Mutations of an antibody Fv directed at a DUF551 domain-containing protein

A loop tyrosine, flanked by an isoleucine and a lysine, stood out in the site that this antibody Fv addressed on a DUF551 domain-containing protein. All structures and effects on binding described here were computed, and none was measured.

Target sequence: MRYTEYHAGKAVIKDKSLLSEAMEKLARYEDAEEKDRLGQWIPCSERLPEDNTDAIICFHNGEITEMRYLGNKIFQGIYKHTTKAIVAWMPLPEPYKEGEDE

Starting Fv: VH: EVQLLESGGGLVQPGGSLRLSCAASGFTFSTSPSSWVRQAPGKGLEWVSSIYWDDGTTYYADSVKGRFTISRDNSKNTLYLQMNSLRAEDTAVYYCARVLYLDEDSLNEKIVWGQGTTVTVSS VL: QAVLTQPASLSASPGASASLTCTLRSGGSIAFRPVYWYQQKPGSPPQYLLRYLSDSSKQQGSGVPSRFSGSKDASANAGILLISGLQSEDEADYYCMIYHRGRLVFGGGTKLTVL

Predicted complex (target, then binder):
Amino acid sequence: MRYTEYHAGKAVIKDKSLLSEAMEKLARYEDAEEKDRLGQWIPCSERLPEDNTDAIICFHNGEITEMRYLGNKIFQGIYKHTTKAIVAWMPLPEPYKEGEDE
Amino acid sequence: EVQLLESGGGLVQPGGSLRLSCAASGFTFSTSPSSWVRQAPGKGLEWVSSIYWDDGTTYYADSVKGRFTISRDNSKNTLYLQMNSLRAEDTAVYYCARVLYLDEDSLNEKIVWGQGTTVTVSS
Amino acid sequence: QAVLTQPASLSASPGASASLTCTLRSGGSIAFRPVYWYQQKPGSPPQYLLRYLSDSSKQQGSGVPSRFSGSKDASANAGILLISGLQSEDEADYYCMIYHRGRLVFGGGTKLTVL
């Protein structure tokens, strides 16, 4: 169902009575877009992790491993690497929390 | 070719101190991360401490934190482990190790070991 | 923090294969962590065998025979060292190691006996 129409090149709600349904649909699209960004590579040229955060990183040669971002474009494993070698990253999955109820 | 030679081990009473040294040839400690790893008699390998070359950041195993200090002296190209408040469970062969880094653009590093020096803590 | 568990011992016959497991019991997933393997014979320091992260990212140590290989069992959260065509000189202790948050974490070691 389409909830909008165009007036003078701007999208407007077809009827104010549809606003609640339109907001629910928009929320579902925003949730889906957010879920799509989870599990996707984030180029280091676009943004970097928060300082002192573990991430899954990708070297320019396609190698993938976990490292800690220290800040200042430096990732630390056994050795330290810069964003000259590391081109993308993604967040770690949340750890499983055993015994959490309710 | 990189060679690591540990020294400074010996017999010491509980509560005593020792300073281990590790001399390096074929590289400098100021250019790579370095570590101490120990092995108690009949037991497995246990990481003790590491130091990073660039900012001097140090890491310690919980079993030695507050008692042991890793350091290096760039003028002597030597890695040290100052061990204080020694306990019987610190008895081990202590290995000096460095991270060999073959390619900055990939995950291509390994640990290379020295021959070890023996520390015995007993009454 | 991170704990690696290895079986204390394993026996196998000459010419057979041995599969040595290294299970990450805490500290996350093994999937994106290189697993380092070391061989140690009595009276000697550990010797580097290989590193395994994935089939596209692995390294054989210098002079290490191709019958030594690494893999992972993702469902068990474990690294695996496979030794095929076992020879008497393969009798040794075998350690796995990973890096975790500034620390090197070793498994307890497996004593391999070739009979």
């Amino acid at each position: 169902m389409r909830y909008t129409e165009y007036h003078a090149g701007k999208a407007v709600i077809k009827d104010k009575s549809l606003l609640s349904e339109a907001m629910e649909k928009l929320a579902r699209y925003e949730d889906a877009e957010e879920k799509d960004r989870l599990g996707q590579w984030i180029p280091c040229s676009e943004r970097l992790p928060e300082d002192n955060t573990d991430a899954i990183i990708c070297f320019h040669n396609g190698e993938i491993t976990e490292m800690r971002y220290l800040g200042n474009k430096i990732f630390q494993g056994i050795y330290k690497h810069t964003t000259k070698a590391i081109v993308a990253w993604m967040p770690l999955p949340e750890p499983y929390k055993e015994g959490e109820d309710e | 070719e990189v060679q690591l030679l540990e020294s400074g081990g010996g017999l010491v009473q509980p509560g005593g101190s020792l300073r281990l040294s590790c001399a390096a040839s074929g590289f400098t400690f100021s250019t790579s991360p370095s570590s101490w790893v120990r092995q108690a008699p009949g037991k497995g390998l246990e990481w003790v401490s590491s130091i990073y070359w660039d900012d001097g950041t140090t890491y310690y195993a919980d079993s030695v934190k507050g008692r042991f200090t890793i350091s290096r002296d760039n003028s002597k190209n030597t890695l040290y482990l100052q061990m204080n408040s020694l306990r019987a469970e610190d008895t081990a062969v202590y290995y000096c190790a460095r991270v060999l880094y073959l390619d900055e653009d990939s995950l291509n590093e390994k640990i290379v070991w020295g021959q070890g020096t023996t520390v015995t803590v007993s009454s | 923090q991170a704990v690696l568990t290895q079986p204390a011992s394993l026996s196998a016959s000459p010419g057979a294969s041995a599969s040595l497991t290294c299970t990450l019991r805490s500290g996350g997933s093994i999937a994106f962590r290189p697993v380092y393997w070391y061989q140690q014979k009595p009276g000697s320091p550990p010797q580097y065998l290989l590193r395994y992260l994935s089939d596209s990212s692995k390294q054989q140590g210098s002079g290490v025979p191709s019958r030594f290989s690494g893999s992972k069992d993702a469902s068990a959260n474990a690294g695996i060292l496979l030794i095929s065509g076992l020879q008497s000189e393969d009798e040794a202790d075998y350690y796995c190691m990973i890096y975790h948050r500034g620390r090197l974490v070793f498994g307890g070691g497996t004593k391999l006996t070739v009979l």

Antibody residues are marked HC (heavy chain) or LC (light chain), and unmarked residues belong to the target. Numbering is sequential along each chain. Each mutant was made from, and compared with, the best design so far, called the template.

HC D105F + LC R33K improved the modelled interface and became the template. In CDR-H3, HC Asp105 had only grazed the target, whereas the phenylalanine lay against Lys84 and Ala85. LC Lys33 kept the arginine's salt bridge to Glu66 and added packing there. An aromatic ring plausibly suited the alanine and the lysine's aliphatic stem, but neither mutation was tested alone.

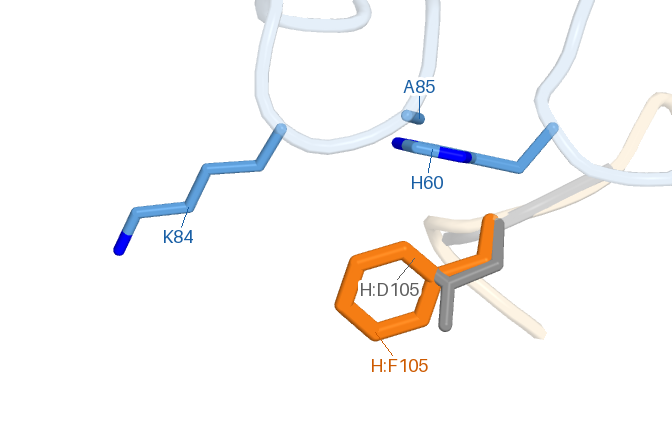
HC D105F, with the old side chain in gray, the new one in orange, and target His60, Lys84 and Ala85 in blue. Each close-up shows one of several predicted models, with close polar atoms joined by dashes; the text goes by what most predictions agree on, which may be fewer bonds.

HC S30Y + HC F105Y + LC F32V was predicted to bind more weakly. In CDR-L1, the valine preserved the backbone hydrogen bonds to Thr65 and Glu66 and still reached Ile56, but lost the packing against Ile64, Thr65 and Glu66. This was the likeliest cost, since HC Tyr105 retained its predecessor's contacts and HC Tyr30 gave up only a marginal one.

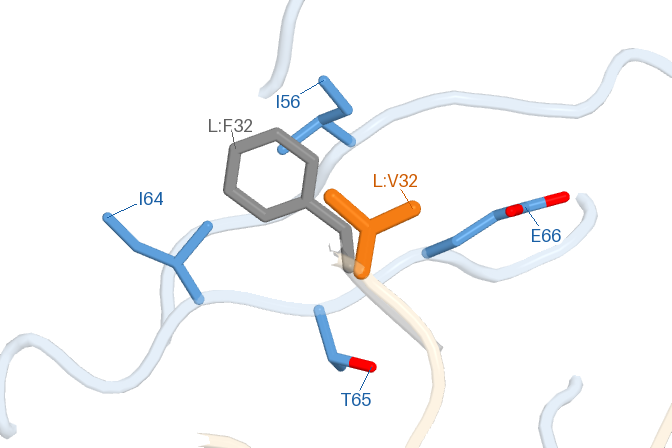
LC F32V beside target Ile56, Ile64, Thr65 and Glu66.

With HC Y52T alone, the modelled interface deteriorated. The CDR-H2 tyrosine had rested against Gln76 and Lys80 and hydrogen-bonded to the backbone of Gly77 and Ile78. Threonine was apparently too short to do the same, and other HC contacts with Ile78 and Tyr79 also disappeared.

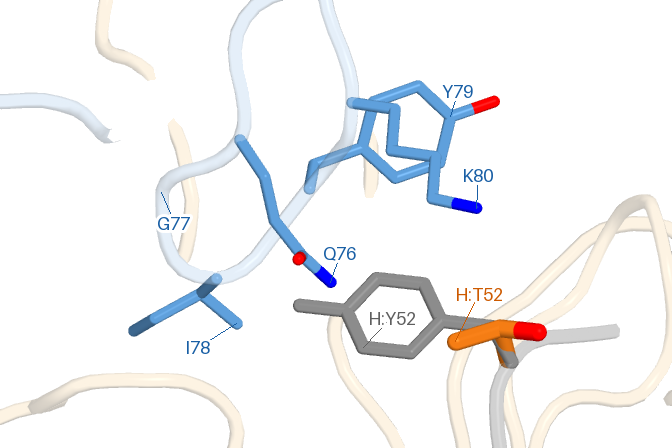
HC Y52T with the target segment from Gln76 to Lys80.

The mutant HC T31D + HC S106G + LC R101S was far less likely to bind, by the model, and could not be placed reliably on the target. In the template, HC Thr31 hydrogen-bonded to Tyr79, HC Ser106 made only glancing contacts, and LC Arg101 formed a salt bridge with Asp54. Losing that bridge may have mattered, even though the arginine lay near the like-charged Arg68.

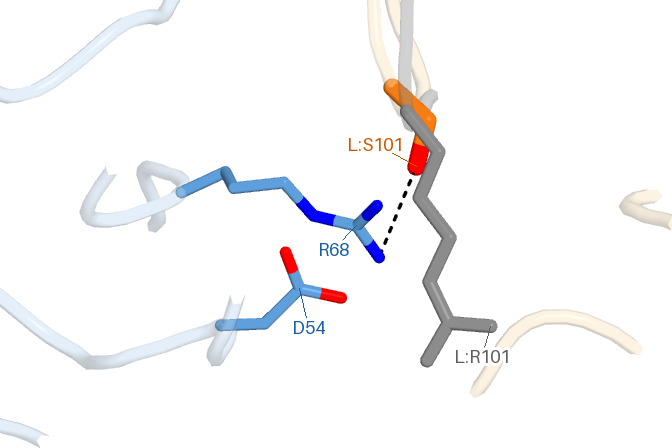
LC R101S with target Asp54 and Arg68.

Predicted binding was much weaker for HC S106R + LC L53E + LC Y99F, which yielded no dependable complex. LC Leu53 had lain against Thr65, and LC Tyr99 had hydrogen-bonded to Gln76 and the Gly77 backbone. Removing the tyrosine's hydroxyl, or introducing either charge, could have been responsible.

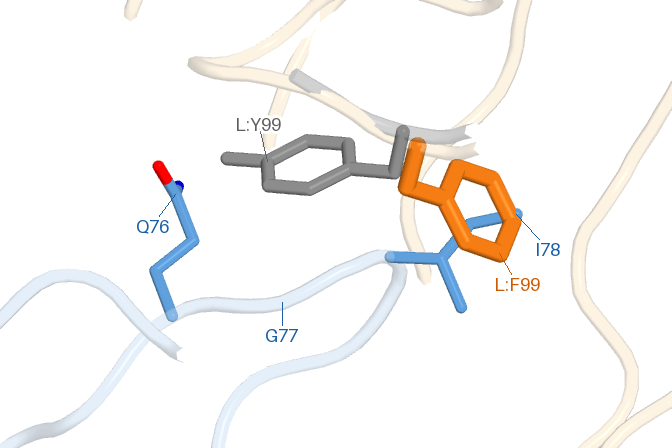
LC Y99F, laid onto the template's pose, with target Gln76, Gly77 and Ile78.

HC Y59W + HC S106T + LC L104F was less likely to bind, by the model. LC Leu104 had touched Ile78, but neither its replacement nor HC Trp59 held a lasting contact, and HC Ile111 also lost Ile78. HC Thr106 remained as peripheral as the serine. Poorer hydrophobic cover of Ile78 was a plausible cause.

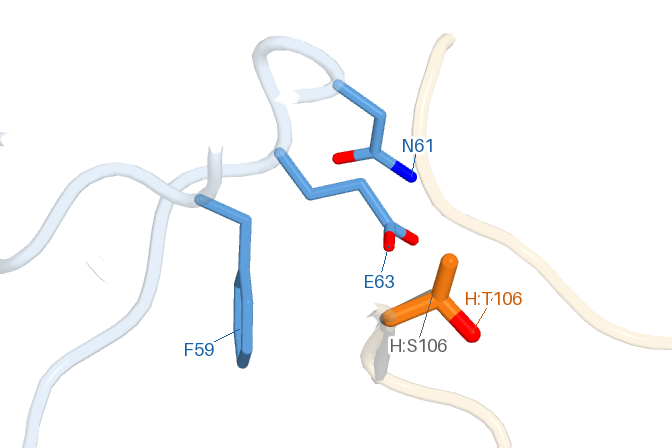
HC S106T near target Phe59, Asn61 and Glu63.

On introducing HC Y59I + LC P34N + LC R101Y, the modelled interface deteriorated sharply, leaving no trustworthy binding geometry. HC Tyr59 and LC Pro34 had scarcely met the target. Suspicion therefore fell again on the lost salt bridge between LC Arg101 and Asp54, although altered loop shapes could not be excluded.

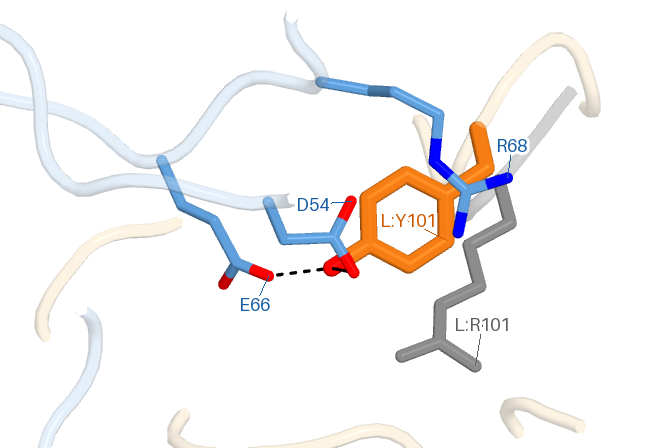
LC R101Y with target Asp54, Glu66 and Arg68.

The pair HC S106G + LC Y99F was predicted to bind far more weakly, and its position on the target was uncertain. Phenylalanine could not supply the hydrogen bonds that the CDR-L3 tyrosine had made to Gln76 and Gly77. Because HC Ser106 had little contact to lose, the hydroxyl seemed the likelier explanation, though glycine might also have loosened CDR-H3.

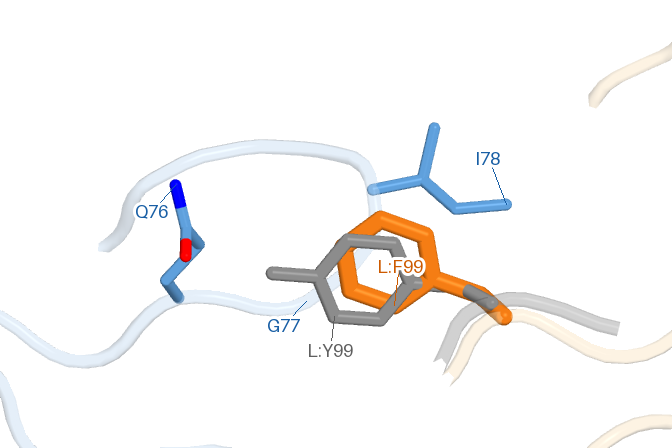
LC Y99F beside target Gln76, Gly77 and Ile78.

The single mutant HC P33L was predicted to bind much more tightly and became the template. The CDR-H1 proline had packed against Ile78 and Tyr79. Leucine kept the Ile78 contact and added a backbone-to-backbone hydrogen bond with that residue. Proline lacks an amide hydrogen, so its replacement probably let the main chain pair with the target loop. The gain came despite LC Tyr99 losing its contacts with Gln76.

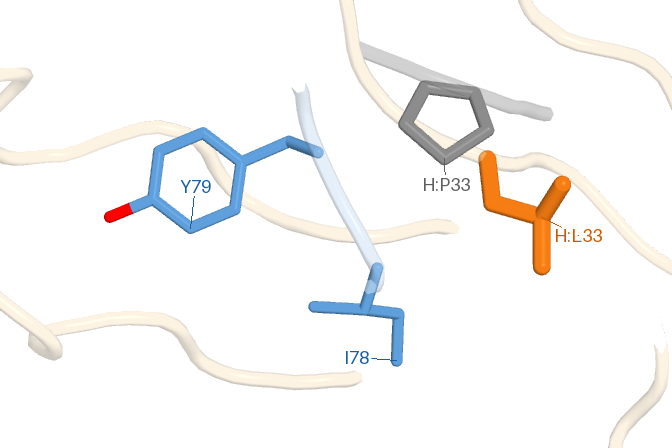
HC P33L with target Ile78 and Tyr79.

With HC S30D + HC L102Y + HC S106G, the modelled interface improved, and all three mutations were carried forward. Neither HC Asp30 nor HC Tyr102 engaged the target steadily, while HC Gly106 kept the backbone hydrogen bond to Tyr79 that the serine had by then acquired. Nearby, HC Glu104 gained packing and hydrogen bonds with Thr82, although HC Tyr52 lost contact with Lys80. CDR-H3 may have settled differently, but no single mutation could be credited. The glycine, present in two rejected mutants, was at least tolerated in this setting.

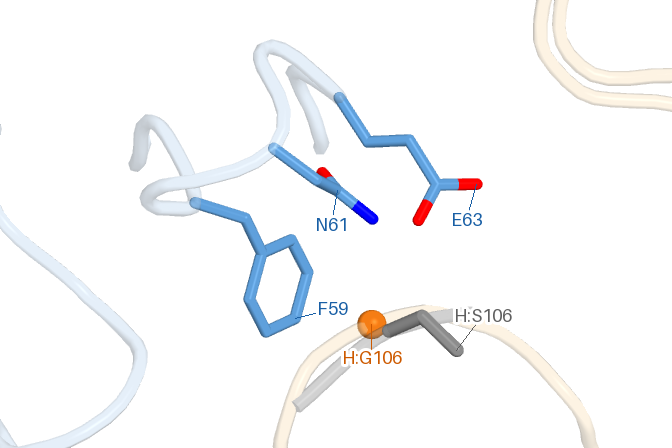
HC S106G near target Phe59, Asn61 and Glu63.

By the model, HC T31Q + HC S32L + LC L53Y was much less likely to bind, and no reliable complex emerged. HC Thr31 and HC Ser32 had sat against Lys80 and Tyr79, respectively, while LC Leu53 skimmed Ile64 and Thr65. All three replacements were larger, so crowding was possible.

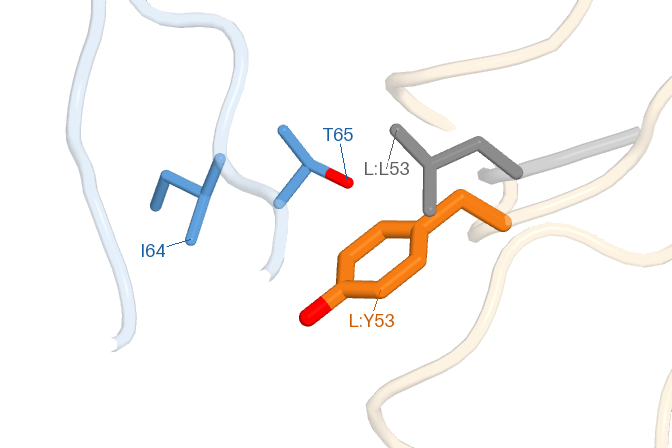
LC L53Y, laid onto the template's pose, with target Ile64 and Thr65.

HC L107Y greatly weakened predicted binding. The CDR-H3 leucine had nestled against Phe59, Glu63 and Thr65, with its backbone hydrogen-bonded to Glu63. Tyrosine kept the packing and reached Met67 but lost that bond, and HC Glu104 lost its hydrogen bonds to His81 and Thr82. The larger ring probably displaced the loop.

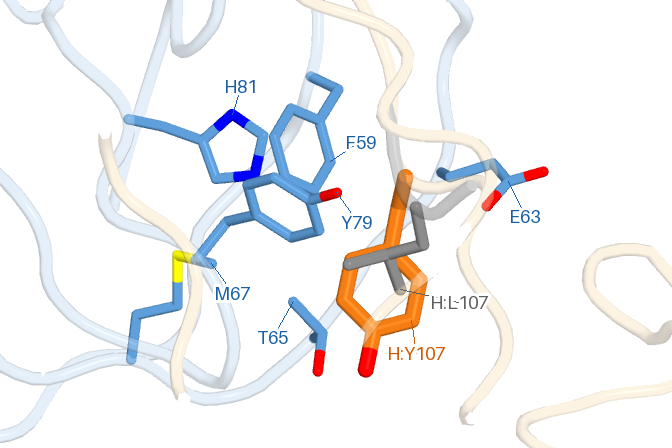
HC L107Y among target Phe59, Glu63, Thr65, Met67, Tyr79 and His81.

For HC F105W + HC L107W, the modelled interface deteriorated severely. HC Trp105 exchanged Ala85 for His60 and lost a backbone hydrogen bond to Asn61. HC Trp107 reached Met67 and kept its bond to Glu63, yet HC Glu104 again lost bonds to His81 and the Thr82 backbone, and HC Tyr101 left Tyr79. Added bulk once more seemed to disturb the neighbouring contacts.

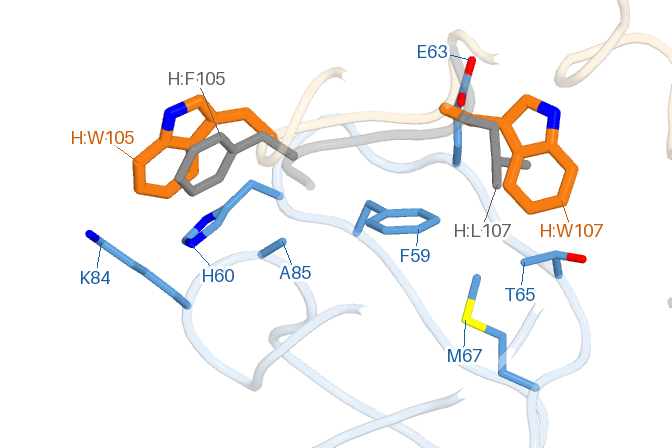
HC F105W + HC L107W with target Phe59, His60, Glu63, Thr65, Met67, Lys84 and Ala85.

HC T31D + HC E109Y was predicted to bind much more weakly. The aspartate only brushed Lys80, against which the threonine had packed, and formed no salt bridge despite its complementary charge. HC Tyr109 lost the glutamate's contacts with Ile78 and Tyr79, and HC Glu104 released Thr82. Either mutation could have loosened the hold on this stretch of the target.

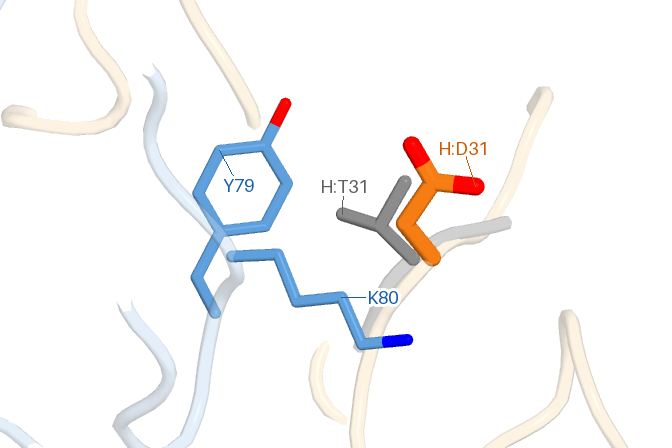
HC T31D beside target Tyr79 and Lys80.

HC Y52K made binding far less likely, by the model, and left the Fv without a credible placement. The tyrosine had packed against Gln76 and hydrogen-bonded to the Gly77 backbone. A flexible lysine presumably replaced neither ring nor hydroxyl, and its charge may have been unwelcome near Lys80. Together with the threonine mutant, this suggested a need for the tyrosine's rigid reach.

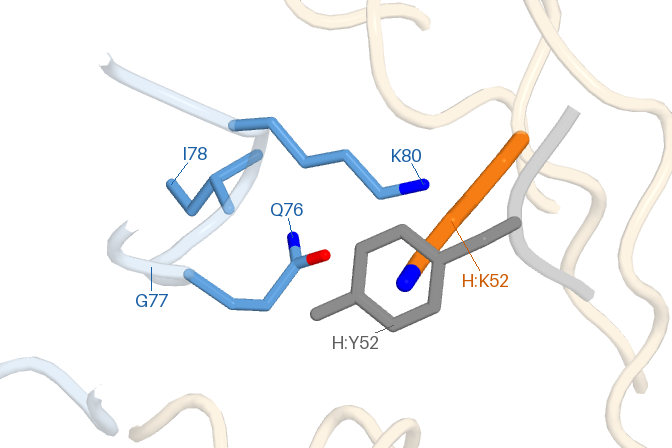
HC Y52K with target Gln76, Gly77, Ile78 and Lys80.

The best design overall carried HC S30D + HC P33L + HC L102Y + HC D105F + HC S106G + LC R33K. Its interface was modelled with confidence, and it was predicted to bind much more tightly than the starting Fv.

Final Fv: VH: EVQLLESGGGLVQPGGSLRLSCAASGFTFDTSLSSWVRQAPGKGLEWVSSIYWDDGTTYYADSVKGRFTISRDNSKNTLYLQMNSLRAEDTAVYYCARVLYYDEFGLNEKIVWGQGTTVTVSS VL: QAVLTQPASLSASPGASASLTCTLRSGGSIAFKPVYWYQQKPGSPPQYLLRYLSDSSKQQGSGVPSRFSGSKDASANAGILLISGLQSEDEADYYCMIYHRGRLVFGGGTKLTVL

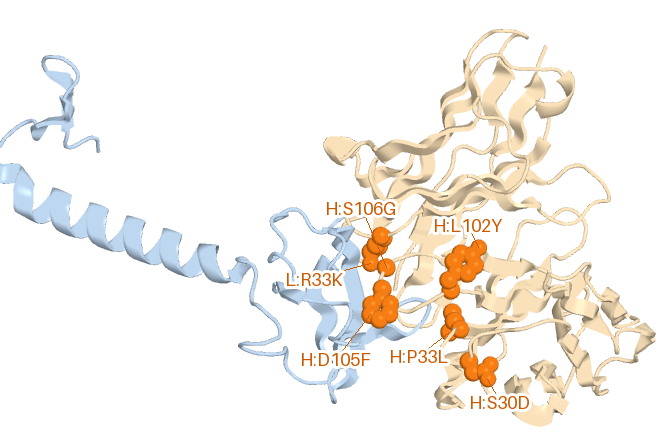
The final complex, with the target in pale blue, the Fv in pale orange and the side chains that differ from the start as orange spheres.

The predictions favored a binder that covered target Ile78 and Tyr79 while hydrogen-bonding to the backbone of their loop. The clearest preferences were for HC Leu33, with its available main-chain amide, for the ring and hydroxyl of HC Tyr52, and for the moderately sized aliphatic HC Leu107 against Phe59 and Thr65. Combined mutants gave less direct support to aromatic HC Phe105 at Lys84 and Ala85, aromatic LC Phe32 over Ile56 and Ile64, the hydroxyl of LC Tyr99 at Gly77, and positively charged LC Arg101 opposite Asp54. Salt bridges from HC Asp54 and HC Asp55 to Lys80, and from LC Lys33 to Glu66, were also present, but their necessity was untested. The predictions argued against proline at HC 33, a short or cationic side chain at HC 52, and large aromatics at HC 107, where extra contact with Met67 came with lost hydrogen bonds along CDR-H3.